# Substitutions in a minibinder against IprA

The target is the IprA winged helix-turn-helix domain-containing protein from Enterobacterales.

Target sequence: MNKIAITANLYKHKPIKPLDIINKLINCFSKHSQPLLGRYGDDRIPFIDDDGKSIVTLITSGQVDIWRNHDNLLVATVIAPGILGLQGSDFRYHTHTIRRQGLSDILYLTHEAAMKIINENNLASDVMTYQAYIGDHQSYRDIVMVNSSTYSIVCMMLTELAQHPNHAEMSVEKYILTRTRLARSGVMKILSDLRYGGFIEMEKGKLIKLGIPFPKNY

Starting binder: SDFENYTPGEINYILEVAASIMKVIGYDNIEDLEEVLEMLRALPDEDQMYTIDLEEIDSFFFVSSKLVKLLIRILEIILAELERRRREQ

Backbone model:
Amino acid sequence: MNKIAITANLYKHKPIKPLDIINKLINCFSKHSQPLLGRYGDDRIPFIDDDGKSIVTLITSGQVDIWRNHDNLLVATVIAPGILGLQGSDFRYHTHTIRRQGLSDILYLTHEAAMKIINENNLASDVMTYQAYIGDHQSYRDIVMVNSSTYSIVCMMLTELAQHPNHAEMSVEKYILTRTRLARSGVMKILSDLRYGGFIEMEKGKLIKLGIPFPKNY
Amino acid sequence: SDFENYTPGEINYILEVAASIMKVIGYDNIEDLEEVLEMLRALPDEDQMYTIDLEEIDSFFFVSSKLVKLLIRILEIILAELERRRREQ
Repeated sequence: MNKIAITANLYKHKPIKPLDIINKLINCFSKHSQPLLGRYGDDRIPFIDDDGKSIVTLITSGQVDIWRNHDNLLVATVIAPGILGLQGSDFRYHTHTIRRQGLSDILYLTHEAAMKIINENNLASDVMTYQAYIGDHQSYRDIVMVNSSTYSIVCMMLTELAQHPNHAEMSVEKYILTRTRLARSGVMKILSDLRYGGFIEMEKGKLIKLGIPFPKNY
Repeated sequence: SDFENYTPGEINYILEVAASIMKVIGYDNIEDLEEVLEMLRALPDEDQMYTIDLEEIDSFFFVSSKLVKLLIRILEIILAELERRRREQ
């Protein structure tokens, strides 16, 4: 068969989330945790408690978004189950903001208490596996964004967006620019070219229809 | 069931992918459809993204490994119907 070829995008391979390990850690921590209650109009998740002590946060349902303060890049979305703050470093306190996305169940405990539980229950290997996954996910994102062409990234983002049930209500420009470091002018030129060629249908900046397949050379 | 782990958006996307594949290979081409299924089934079962190149028309899709499984199932349904029609002639 020479009409169709299928290739793996190895640089786009996502690390496998270690769900069993995350759930094991949450089960151990949750016995010593308390709810992190949301307030109307304030969806931020703190890195420290009211006494100034670093906290570990357990996301047991829903999701949170991690934003980079410098440029407001959405660097990650953590869908339950997830744990934040295990590294105990306050560097991210100054460089990132974590926000709830919709309804979520979130627990927290002090980092000091979490370390005690890790030591008492021999969880260090499990924590290292989870931290390795976090590091791998960050490396994966770096590889994808550095090594993919602007055109390829835009086509991938359009593919993702088209699978959202609400895509007709979502700004294509905002979706792409929030999630990538691509220059606005380059993105808008590609979208204009794809639209002119009939490969996408957009109205008022929203994706109406994705006319796939994408041309390889555009 | 076959489709309960997929959103409507995922299903609609993969239906479009399947339709485009069938258009390229020919709707009644059982032999080429079987070959496409062999290619898809040979893919590693790991969490990664695949590019499906439609060489005849110089075009492509992106399909995640999760969605490859859905594509296989949809193309199997198409194959079964084509085989049924061939037997009834």

All structures and changes in binding reported here are predictions, not measurements.

## 1. Y50W, E55L, S59G

Binder strand residue Tyr50 packs against target Ile6 and Ala8. In a loop, Glu55 pairs with target Lys3 through the backbone and salt-bridges Lys216, while Ser59 contacts target Pro213. The predicted result is enhanced binding. Trp50 adds target Thr7, Leu55 trades the salt bridge for target Ile4, and Gly59 makes little contact. Broader nonpolar packing may explain the gain. This variant becomes the parent sequence.

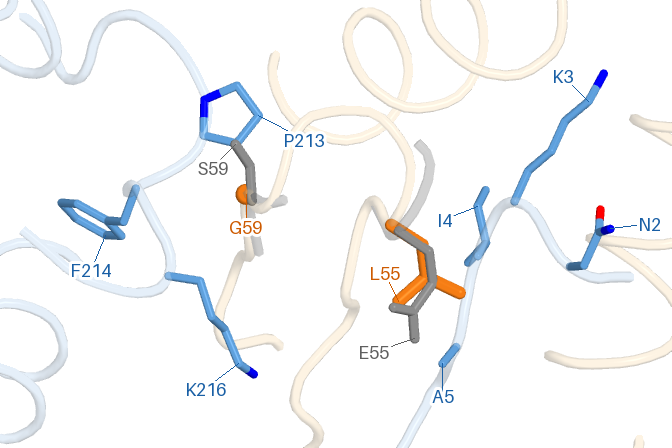
E55L and S59G near target Lys3, Ile4 and Pro213, with old side chains gray, new ones orange and target residues blue. Only one of the repeated predictions is pictured each time, with dashes for its possible hydrogen bonds; a bond that most other predictions lack is treated as absent in the text.

## 2. V36T, E46R, D58L, L67V

Binder Asp58 forms a backbone hydrogen bond with target Lys216. Val36 and Leu67 only graze the target, and Glu46 has no stable contact. The substitutions are expected to lower affinity sharply. No reliable complex emerges, leaving the cause unclear.

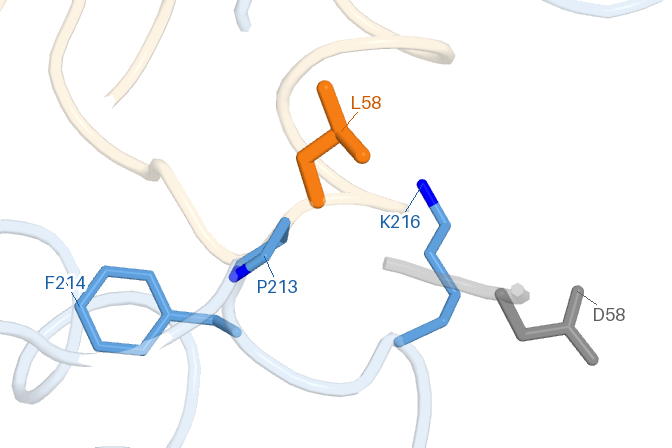
D58L overlaid on the parent's pose, near target Pro213 and Lys216.

## 3. V24R, M39Q, L40F

In the binder's helices, Val24 brushes target Lys3, Met39 contacts target Met1 and Ile6, and Leu40 also meets that isoleucine. With these substitutions installed, the binder is predicted to be far inferior. Its placement is too uncertain to interpret.

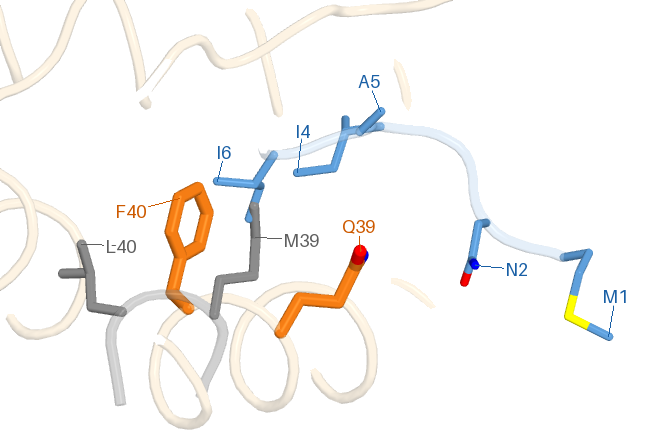
M39Q and L40F near target Met1, Ile4 and Ile6.

## 4. V24R, M39Q

The same Val24 and Met39 substitutions now leave Leu40 intact. This binder is modelled to hold the target much more weakly than the parent sequence. Arg24 hydrogen-bonds to the backbone of target Lys3, but Gln39 scarcely reaches target Ile4 and Ile6. Lost nonpolar packing may go uncompensated in this background.

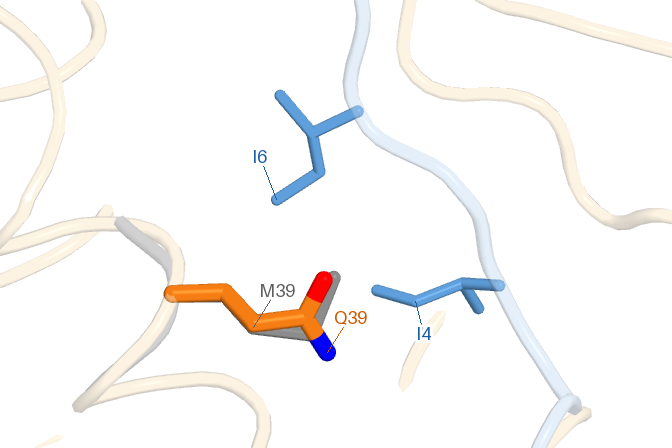
M39Q near target Ile4 and Ile6, with the old binder overlaid on the new pose.

## 5. V24R, M39Q, L67G

The same pair is joined by a substitution at Leu67, a third-helix residue that skims target Gln163. A large impairment of binding is predicted. No dependable pose results, and the parent sequence stands.

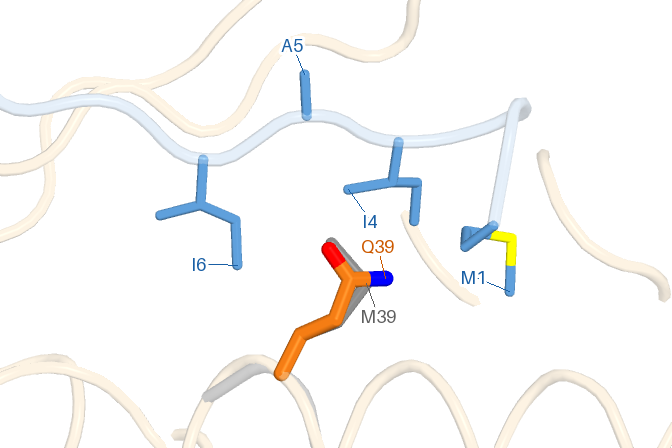
M39Q overlaid on the parent's pose, near target Met1 and Ile6.

## 6. E16I, M39Q, L40F, L54W

Alongside the two second-helix substitutions, this variant replaces Glu16, which grazes target Lys209 and Leu210, and loop residue Leu54, which contacts target Ile4 and Pro213. The set is expected to raise affinity. Ile16 packs against target Ile212, Gln39 meets target Ile4, Phe40 spans target Ile4 and Ile6, and Trp54 adds target Lys3. Better coverage of the isoleucines may offset the loss of methionine. All four are carried forward.

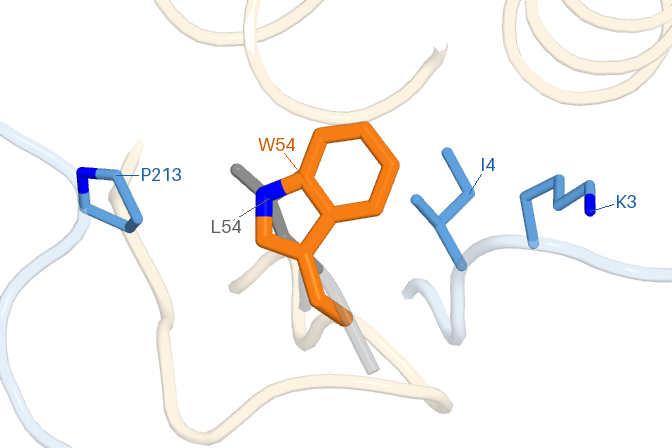
L54W beside target Lys3, Ile4 and Pro213.

## 7. L55E, I57S

Binder Leu55 lies along target Asn2, Lys3 and Ile4, while Ile57 lightly contacts target Lys216. The variant is predicted to be a much poorer binder. Glu55 retains only target Lys3, Ser57 loses contact, and the first helix loses contacts with target Ile212. The polar replacements probably sacrifice useful packing.

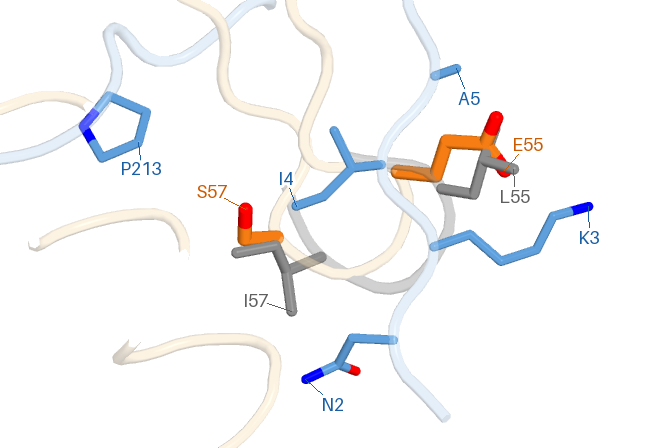
L55E and I57S near target Asn2, Lys3 and Ile4.

## 8. I16L, L67G

Binder Ile16 rests on target Ile212, and Leu67 sits at the edge of target Gln163. The variant is modelled to bind more tightly than the parent sequence. Leu16 keeps the same partner and Gly67 has none, so the contacts do not explain the gain. Both substitutions are kept.

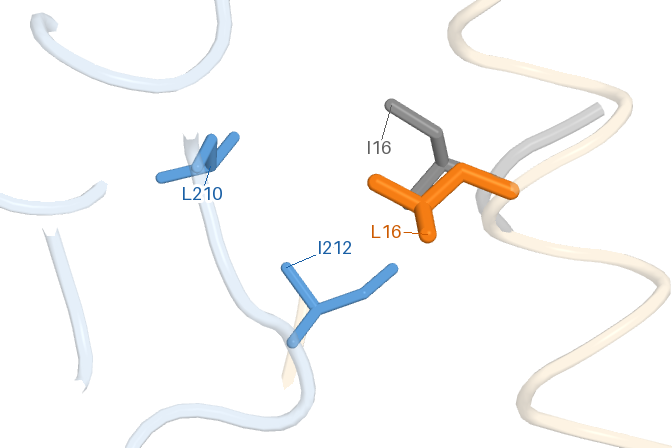
I16L beside target Leu210 and Ile212.

## 9. G9N, E35M, L55I, G59E

Binder Glu35 hydrogen-bonds to the backbone of target Met1, and Leu55 lines target residues 2–4. Gly9 and Gly59 make only marginal contact. Binding is predicted to suffer greatly. Asn9 gains a hydrogen bond to target His164, Ile55 keeps its partners, and Glu59 meets target Pro213. However, Met35 loses its hydrogen bond, and binder Glu56 and Asp58 lose bonds to target lysines, which may outweigh the additions.

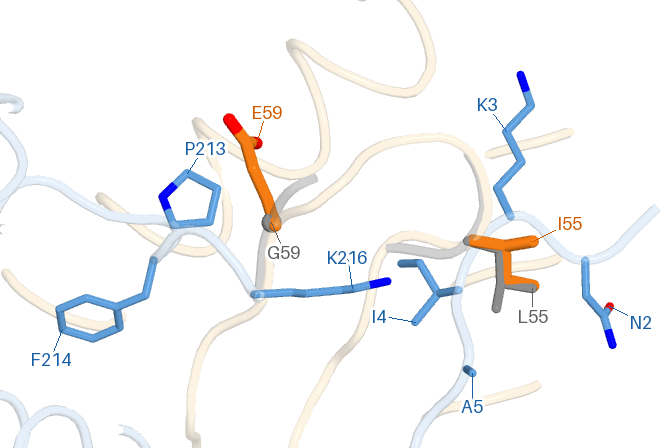
L55I and G59E near target Lys3, Ile4, Pro213 and Lys216.

## 10. V24R, W54L

Binder Val24 now has no stable contact, while Trp54 touches target Lys3, Ile4 and Pro213. The pair is expected to increase affinity. Arg24 packs against target Lys3 and hydrogen-bonds to its backbone despite their like charges, while Leu54 retains target Pro213.

This new parent sequence contains all three substitutions of variant 3 and differs from it only by Leu16 and Gly67. Their value therefore appears to depend on the surrounding sequence.

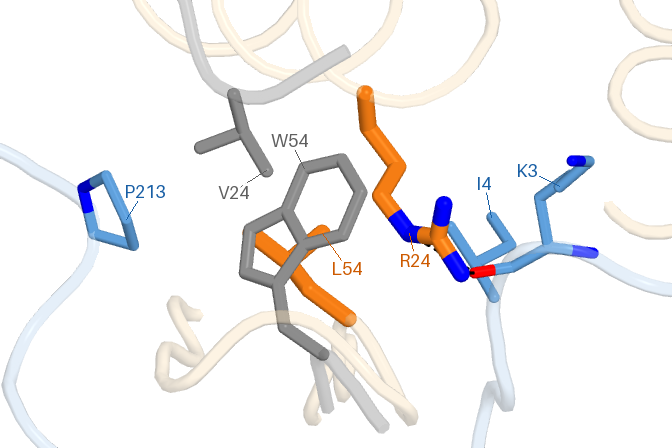
W54L and V24R near target Lys3, Ile4 and Pro213.

## 11. R24W, F62Y

Binder Arg24 engages target Lys3, and second-strand Phe62 packs against target Asn9, Cys155, Met156, Thr159 and Phe214. A markedly inferior binder is predicted. Trp24 keeps the hydrogen bond but not the packing. Tyr62 bonds to target Ser152 but loses Phe214, and binder Tyr13 and Leu16 release target Ile212. The added hydroxyl may fit this largely nonpolar site poorly.

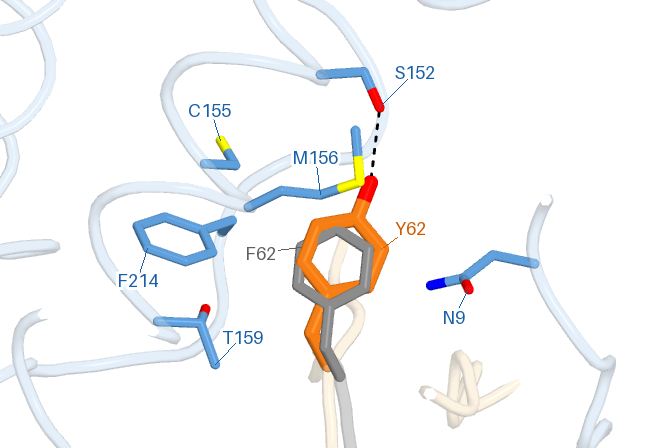
F62Y among target Ser152, Cys155, Met156 and Phe214.

## 12. F60Y, F62M

Binder Phe60 contacts target Tyr151, Cys155 and residues 214–216, next to the site filled by Phe62. The variant is modelled to bind far less well than the parent sequence. Tyr60 loses target Tyr151 and Cys155, and Met62 loses target Phe214. Plain aromatic rings seem better suited to bridging the target's helix and C-terminal loop.

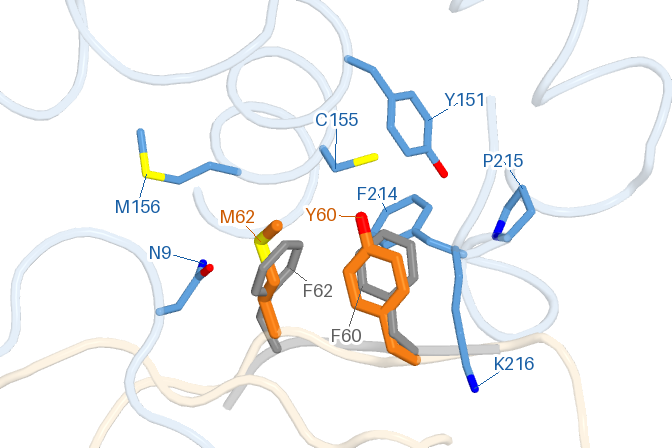
F60Y and F62M near target Tyr151, Cys155 and Phe214.

## 13. I25F, L43I, L55N, G59S

Binder Ile25, Leu43 and Leu55 pack along target residues 3–6, while Gly59 skims target Pro213. The prediction is severely impaired binding. Without a credible pose, lost packing from polar Asn55 is only one possible cause.

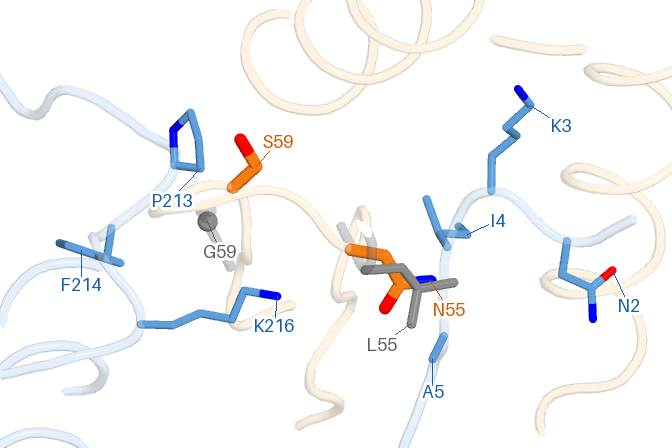
L55N and G59S overlaid on the parent's pose, near target Lys3, Ile4 and Pro213.

## 14. F40L, D58G

Binder Phe40 covers target Ile4 and Ile6, and Asp58 hydrogen-bonds to the backbone of target Lys216. These substitutions are expected to reduce affinity greatly. The complex cannot be placed reliably; either the lost ring or the lost carboxylate could contribute.

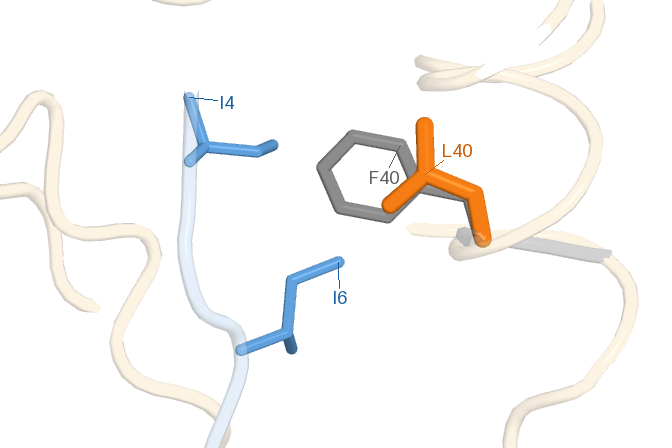
F40L overlaid on the parent's pose, beside target Ile4 and Ile6.

## 15. L16R, D58E

Binder Leu16 contacts target Ile212, while Asp58 holds the backbone of target Lys216. The variant is predicted to be a far weaker binder. Neither new residue keeps a stable contact, and binder Tyr13 loses target Gln163 and Ile212. Arginine probably suits the nonpolar patch poorly, and glutamate may be too long for the hydrogen bond.

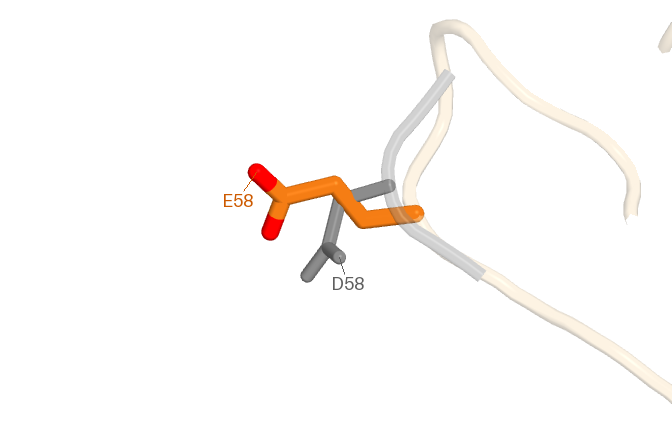
D58E, with the old binder overlaid on the new pose and no target residue close enough to draw.

## Final design and target preferences

Variant 10 is the best overall, with a confidently modelled interface and much better predicted binding than the starting binder. It carries E16L, V24R, M39Q, L40F, Y50W, E55L, S59G and L67G.

Final binder: SDFENYTPGEINYILLVAASIMKRIGYDNIEDLEEVLEQFRALPDEDQMWTIDLLEIDGFFFVSSKGVKLLIRILEIILAELERRRREQ

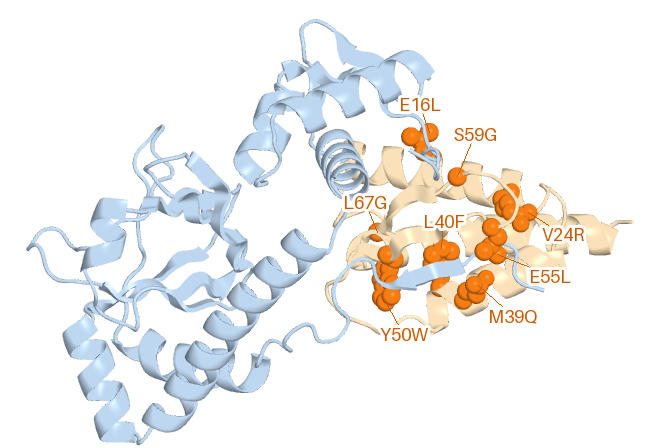
The final complex, with the target pale blue, the binder pale orange and side chains that differ from the start as orange spheres.

The predictions favor a binder that pairs its backbone with both ends of the target: binder residues 49–53 with target Ala5, Thr7 and Asn9, and binder Phe60 with target Phe214. Nonpolar side chains support this pairing. Binder Phe40, Trp50 and Leu55 cover target Ile4 and Ile6, Tyr13 and Leu16 cover target Ile212, and Phe60 and Phe62 sit around target Cys155. At the edges, binder Asp53 and Asp58 engage target Lys216, while Arg24 meets target Lys3 and is favored only in some backgrounds.

The predictions disfavor charge at binder position 16, polar residues at 55, and replacement of Asp58, Gly59 or the second-strand phenylalanines. Because every variant combines substitutions, each single-position preference remains an inference.